The target was a bacterial transcriptional regulator of the Cro/CI family.

Target sequence: MLDTKGGQDTAMDTISAIKTRILRLCAERNITINKLATMSALPPSSVKNILYGKSTDPKISTIKKICDGLDMTLIDFFDAPEFENLEPEIK

Starting nanobody (VHH) binder, numbered sequentially along the chain: QLQLVESGGGLVQAGGSLRLSCTASGSTIMMGWFRQGPGKEREFVAVIIIEPGFTYYVDSVKGRFTISRDNAKNTLYLQMNSLKSEDTAVYYCAAVPSYEDGEYYWGKGTRVTVSS

This is the structural model for those sequences.
Amino acid sequence: MLDTKGGQDTAMDTISAIKTRILRLCAERNITINKLATMSALPPSSVKNILYGKSTDPKISTIKKICDGLDMTLIDFFDAPEFENLEPEIK
Amino acid sequence: QLQLVESGGGLVQAGGSLRLSCTASGSTIMMGWFRQGPGKEREFVAVIIIEPGFTYYVDSVKGRFTISRDNAKNTLYLQMNSLKSEDTAVYYCAAVPSYEDGEYYWGKGTRVTVSS
């Protein structure tokens, strides 16, 4: 189901929101996952581990490298509908 | 190899509606619509990320277009309402089959012409 700005109506966990944001940025810019890794000076495995769910807690420095590759700020990355309705991390 | 077959394009008057369809031959993690207007580069229109079902639209179509998917038929839809002449383009279905592959696969496109 959609939220009011696009997205979905159930809460996402943080890693799912990060995955979704990265995938959406790739779609918007018509770039592949492999191309994003190259642009970010990351091994393709580093990006794919985030996306495939092998990394449940990616380093902020890895996120920042992705931002550098996309020529955007950390603020820009997180100011997005994927992050508007996250599950609490405190359980 | 993932194959995508679009349909539903045509000629429609401004203010009208069309529904595009795209059937995928296999599993996908992400599907979307792009369009290429006359003399323009291909541009993003809308995407659905299959898990968790997240959708997102380019600003120019928000509120007018709705992306959806029928999982049983492996078919992506784009409901286009309140069409404008600037929506005239060839619409392409795109999909990524897996995180391991990571490549975009494209349909041949379906033409939408919005007349005034």

All structures and outcomes described here, whether gains, losses or ties, were computed rather than measured.

The first design carried the binder swap Ser98Asp, and predicted binding was much stronger. Serine had made no consistent contact, and aspartate only grazed the target's Tyr52. Elsewhere, binder Ile29 settled against target Leu23 and Tyr52 in place of binder Tyr99, and binder Glu51 gained a backbone hydrogen bond to target Lys19. The benefit was therefore probably indirect, arising from rearranged loops. This became the working design.

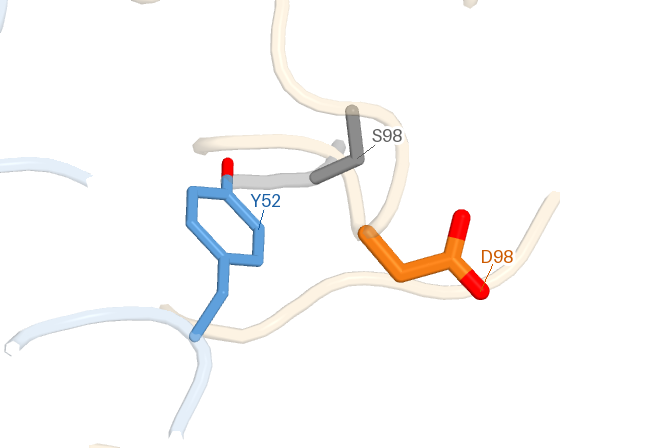
Ser98Asp beside target Tyr52, with the old side chain in gray, the new one in orange and the target in blue. The close-ups each come from a single predicted structure, whose polar contacts are dashed; the discussion ignores those that don't recur across predictions.

Gly53Arg left predicted affinity about the same. Glycine had no regular partner, and arginine merely brushed the target's Gln8, while binder Pro52 picked up a contact with target Ser16. The long, charged side chain apparently found little to do at this edge of the interface, and the swap was not kept.

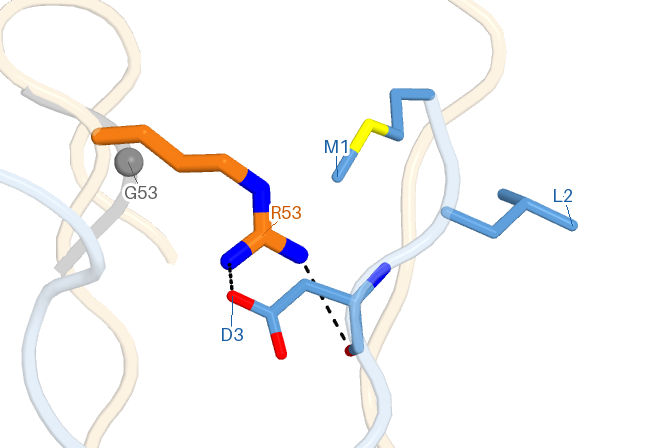
Gly53Arg, shown with target Met1, Leu2 and Asp3.

Val47Lys and Asp98Phe, made together, were predicted to be very harmful. Binder Val47 had rested on target Ala27, and binder Asp98 had lain at the fringe of target Tyr52. The variant could not be placed reliably on the target, so its contacts were unknown. Forcing a charge into a small nonpolar contact was a plausible cost, but the two swaps could not be judged separately.

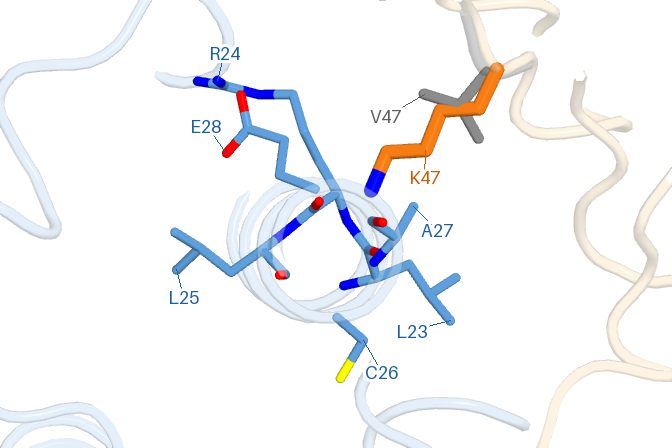
Val47Lys laid onto the earlier design's pose, beside target residues Leu23 through Glu28.

With Glu103Asn, predicted affinity fell. The glutamate had formed a hydrogen bond to the target's Asn34, which the shorter, neutral asparagine hardly reached. That lost bond was the visible change, though this alone did not establish it as the cause. The working design kept Glu103.

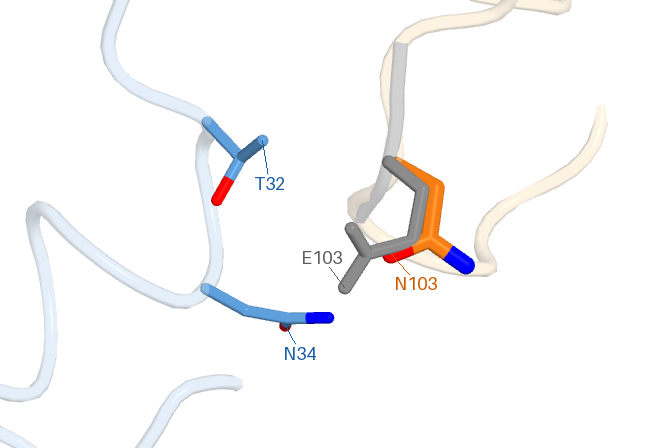
Glu103Asn near target Thr32 and Asn34.

Ile29Tyr was expected to reduce affinity sharply. Isoleucine had fitted against the target's Leu23 and Tyr52, whereas tyrosine made only glancing contact with target Lys19 and Leu51. The whole binder shifted, and its Met30 and Phe44 both left target Ala27. The aromatic ring was probably too bulky for the hydrophobic space that isoleucine had filled.

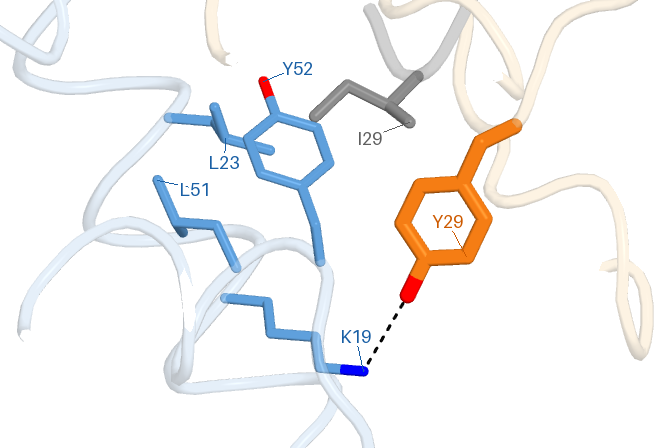
Ile29Tyr among target Lys19, Leu23, Leu51 and Tyr52.

Glu51Asp was predicted to be harmless, with no real gain. Aspartate preserved the backbone hydrogen bond to the target's Lys19 and added a salt bridge to the same residue. Exposed charge pairs often yield little because both partners give up contact with water, which may have applied here. The working design stayed as it was.

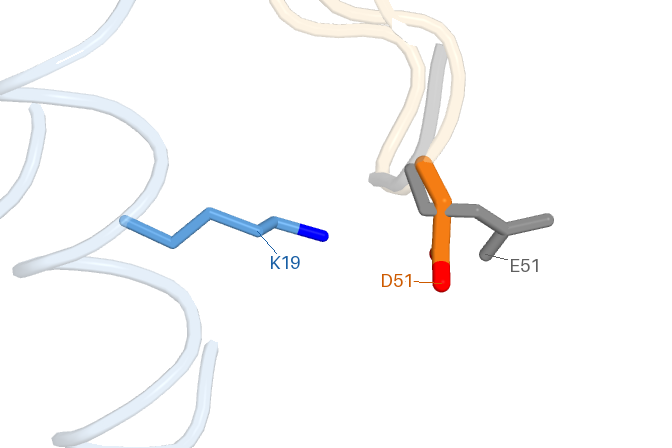
Glu51Asp beside target Lys19.

Predicted binding was much weaker after Tyr104Ile. Tyrosine had hydrogen-bonded to the target backbone at Cys26, Ala27 and Ile31, where a helix gave way to a loop, and had lain against target Ile31 and Thr32. Isoleucine retained only the Thr32 contact, and binder Gly102 lost a backbone hydrogen bond to target Asn34. A short, branched hydrocarbon seemed a poor match for a site lined with polar backbone groups.

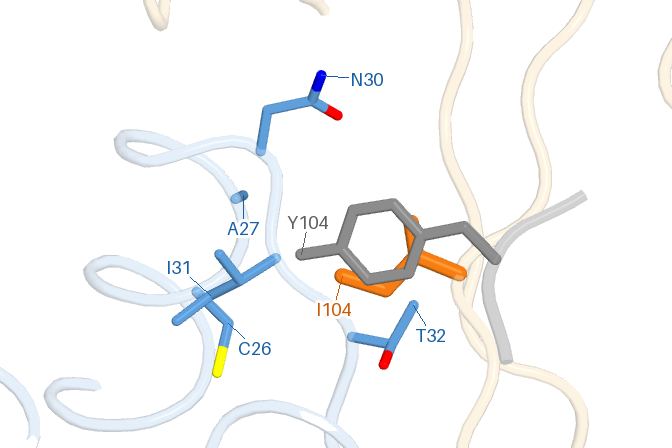
Tyr104Ile with target Cys26, Ala27, Asn30, Ile31 and Thr32.

The next design introduced Pro52Glu, and predicted affinity rose. Proline had touched only the target's Met12. Glutamate kept that contact and stretched along the target helix, forming a hydrogen bond to Ser16 and a salt bridge with Lys19. Neighboring binder Glu51 also traded its backbone bond to that lysine for a salt bridge. The likely advantage was a side chain long enough to add packing while delivering a complementary charge. Pro52Glu joined Ser98Asp in the working design.

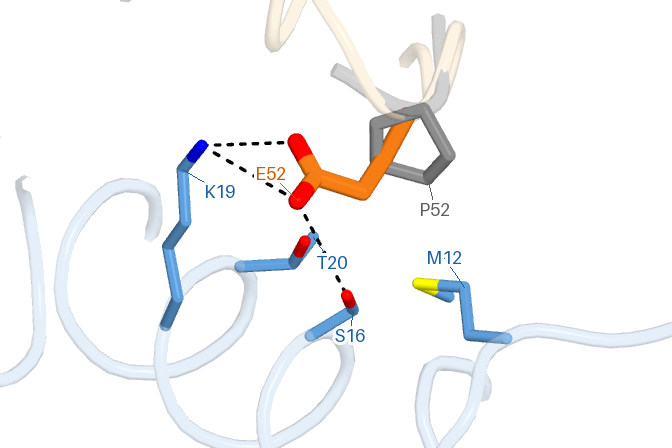
Pro52Glu with target Met12, Ser16, Lys19 and Thr20.

Phe54Arg made predicted binding far weaker. The phenyl ring had sat against the target's Thr20, Pro81 and Glu82. Arginine still touched Thr20 but turned toward target Met12 and hydrogen-bonded to the backbone of Thr10. As the binder moved, its Glu52 lost the salt bridge to target Lys19, and its Tyr56 lost a hydrogen bond to target Arg24. The ring appeared to have held its neighbors in position in a way that flexible arginine could not.

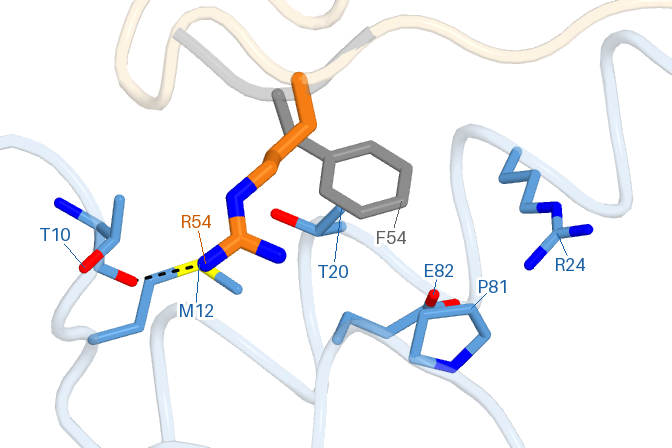
Phe54Arg with target Thr10, Met12, Thr20, Arg24, Pro81 and Glu82.

The pair Tyr56Trp and Tyr104His was predicted to be helpful. At binder position 56, tryptophan stayed against target Arg24 and Glu28, reached Pro81 as well, and hydrogen-bonded to Glu28 instead of Arg24. Its indole offered a broader face and an NH group suited to a carboxylate. At binder position 104, histidine gave up tyrosine's bonds to the target backbone and touched only Thr32. Although the new contacts were at position 56, neither swap was tested alone, so the credit belonged to the pair. Both entered the working design.

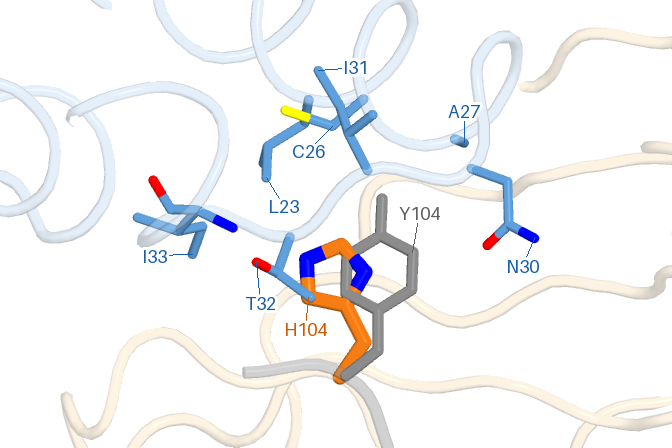
Tyr104His near target Cys26, Ala27, Asn30, Ile31 and Thr32.

Ile29Gln lowered predicted affinity. Glutamine still lay against the target's Leu23 and Tyr52, and it added a contact with Lys19 and a hydrogen bond to the backbone of Leu51. The contacts alone thus did not explain the decline. One possibility was that stripping water from an amide beside a hydrophobic patch cost more than the new bond repaid.

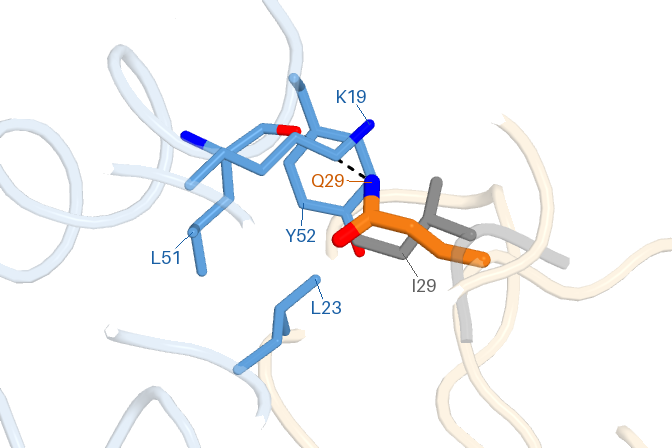
Ile29Gln among target Lys19, Leu23, Leu51 and Tyr52.

When Ile29Val was combined with Gly102Gln, predicted affinity fell steeply. The smaller valine lost hold of target Leu23 and Tyr52. Binder Gly102 had made backbone-to-backbone hydrogen bonds with target Ile33 and Asn34, but glutamine simply leaned on Asn34. Binder Tyr99 moved onto target Lys19, Leu23 and Leu51, evidently without making up the difference. Either swap, or both, could have been responsible.

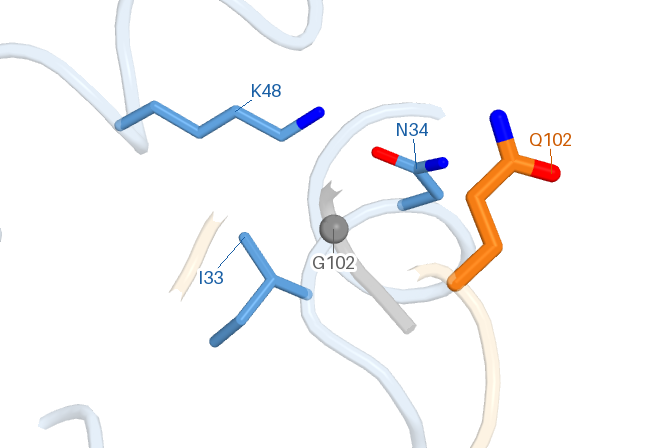
Gly102Gln beside target Ile33, Asn34 and Lys48.

Glu103Thr had essentially no effect on predicted binding and was not carried forward. Threonine lost glutamate's hydrogen bond to the target's Asn34 and only skimmed Thr32 and Asn34. Asparagine had lost the same bond and fared worse, so the bond itself seemed dispensable. The contacts did not reveal why the two replacements differed.

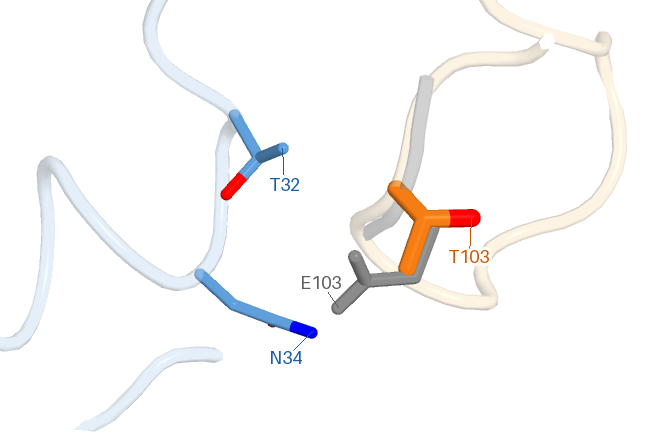
Glu103Thr near target Thr32 and Asn34.

Gly102Tyr was predicted to be harmful. The ring found a contact with the target's Lys48, but glycine's backbone bonds to target Ile33 and Asn34 disappeared. The losses spread along the binder loop: Glu100 lost its hydrogen bond to target Lys48, and Asp101 and Glu103 lost theirs to target Asn34. Having no side chain, glycine probably allowed a close approach or a backbone shape that larger residues could not match.

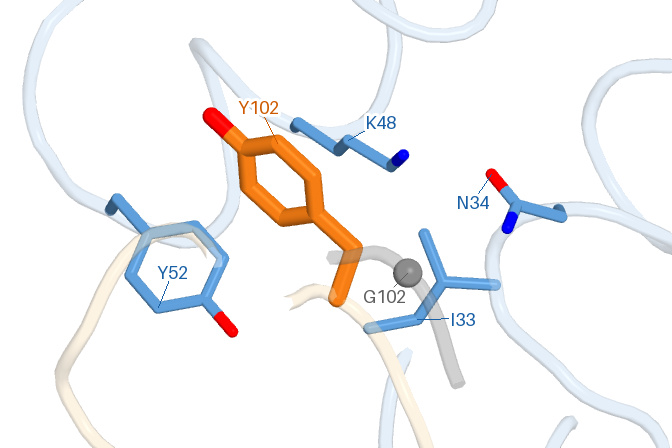
Gly102Tyr with target Ile33, Asn34, Lys48 and Tyr52.

At the same position, Gly102Arg was expected to reduce affinity greatly. Glycine's backbone bonds were again lost, and now a positive charge sat close to the target's positive Lys48. Farther away, binder Ile29 came off target Leu23 and Tyr52. Repulsion may have added to the cost of crowding this loop, and the working design retained glycine.

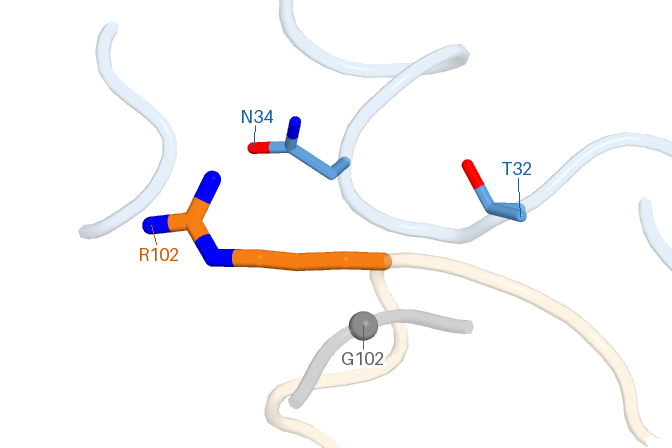
Gly102Arg near target Thr32 and Asn34, with the old binder laid onto the new pose.

With Phe54Tyr and His104Arg together, predicted affinity held roughly steady. Binder Tyr54 stayed on target Thr20 and Glu82 and added a hydrogen bond to Glu82, but lost phenylalanine's contacts with Arg24 and Pro81. Binder Arg104 left target Thr32 and hydrogen-bonded to Asn30 and to the backbone of Cys26 and Ile31. Each swap may have been neutral, or their effects may have canceled. Neither was adopted.

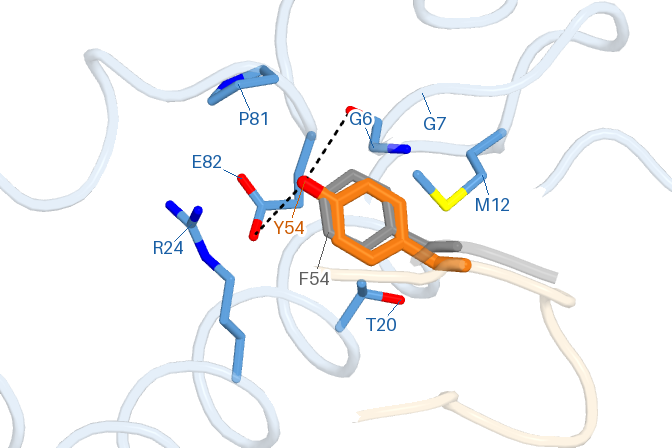
Phe54Tyr with target Gly7, Met12, Thr20, Arg24, Pro81 and Glu82.

His104Asp gave much weaker predicted binding. Histidine had rested on the target's Thr32, while the aspartate variant yielded no trustworthy arrangement of the complex. Any explanation was therefore tentative. The end of a helix typically exposes backbone carbonyls, and a short, negative side chain with no hydrogen to donate would suit them poorly.

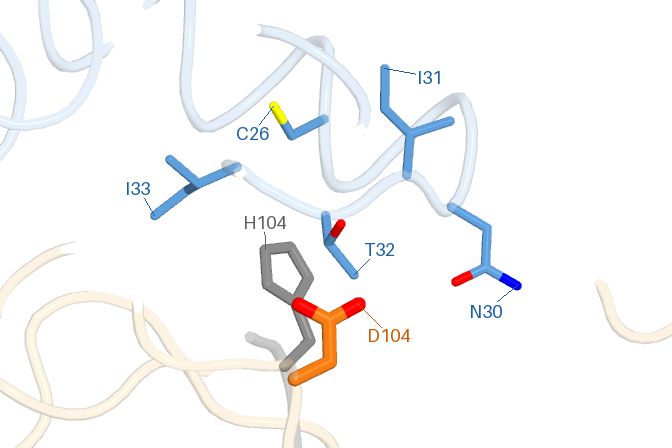
His104Asp laid onto the earlier design's pose, near target Cys26 and Asn30 through Ile33.

A design pairing Glu52Asp with Trp56Leu was predicted to be severely harmful. Binder Glu52 had spanned target Met12, Ser16 and Lys19, and binder Trp56 had covered target Arg24, Glu28 and Pro81. The variant's placement was too uncertain for new contacts to be read. Aspartate had less reach, and leucine lacked both the broad ring and its hydrogen bond donor, so either change could have mattered.

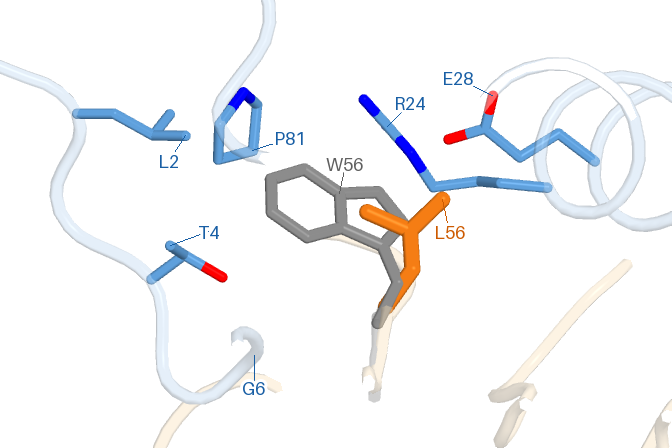
Trp56Leu laid onto the earlier design's pose, near target Arg24, Glu28 and Pro81.

Ile29Val together with Trp56Tyr weakened predicted binding. Valine kept the contact with target Tyr52 but no longer reached Leu23. Tyrosine still covered target Arg24, Glu28 and Pro81, with its hydrogen bond going to Arg24 instead of Glu28. Reduced hydrophobic contact at binder position 29 was a reasonable suspect, though the pairing left the cause open.

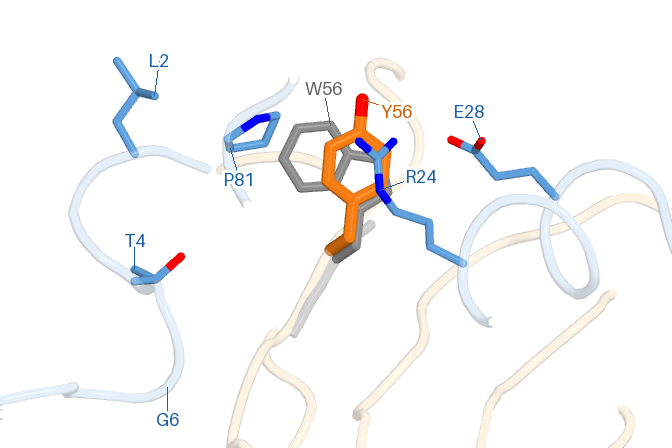
Trp56Tyr near target Arg24, Glu28 and Pro81.

The best design overall carried Pro52Glu, Tyr56Trp, Ser98Asp and Tyr104His, and its predicted binding was much stronger than that of the starting nanobody. Its interface was modelled with confidence.

Final sequence: QLQLVESGGGLVQAGGSLRLSCTASGSTIMMGWFRQGPGKEREFVAVIIIEEGFTWYVDSVKGRFTISRDNAKNTLYLQMNSLKSEDTAVYYCAAVPDYEDGEHYWGKGTRVTVSS

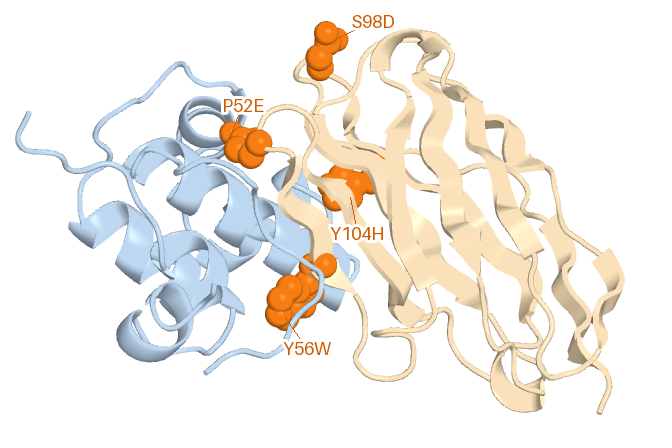
The whole final complex, with the target in pale blue, the binder in pale orange and the side chains that differ from the start as orange spheres.

Taken together, the predictions favored a binder that covered the target helix around Thr20, Leu23 and Ala27 with nonpolar side chains, supplied by binder Ile29, Met30, Phe34, Phe44, Val47 and Ile49. At position 29, isoleucine did better than a bulkier or more polar residue, and both designs containing valine also fell behind. Aromatic rings were favored at binder positions 54 and 56, facing target Arg24 and Pro81, with Trp56 supported as part of a pair with His104. Glutamate suited binder position 52, and either acid suited position 51, both opposite target Lys19.

In the binder's long loop, the predictions favored aspartate at 98, apparently for indirect reasons, and glycine at 102, whose backbone paired with target Ile33 and Asn34. Position 103 accepted glutamate or threonine better than asparagine. The better designs had tyrosine, histidine or arginine at 104, all with flat ends able to donate hydrogen bonds. The changes to avoid, by these predictions, were isoleucine or aspartate at 104, arginine at 54, the pairs Val47Lys with Asp98Phe and Glu52Asp with Trp56Leu, and large side chains at 102, especially a positive one near the target's Lys48.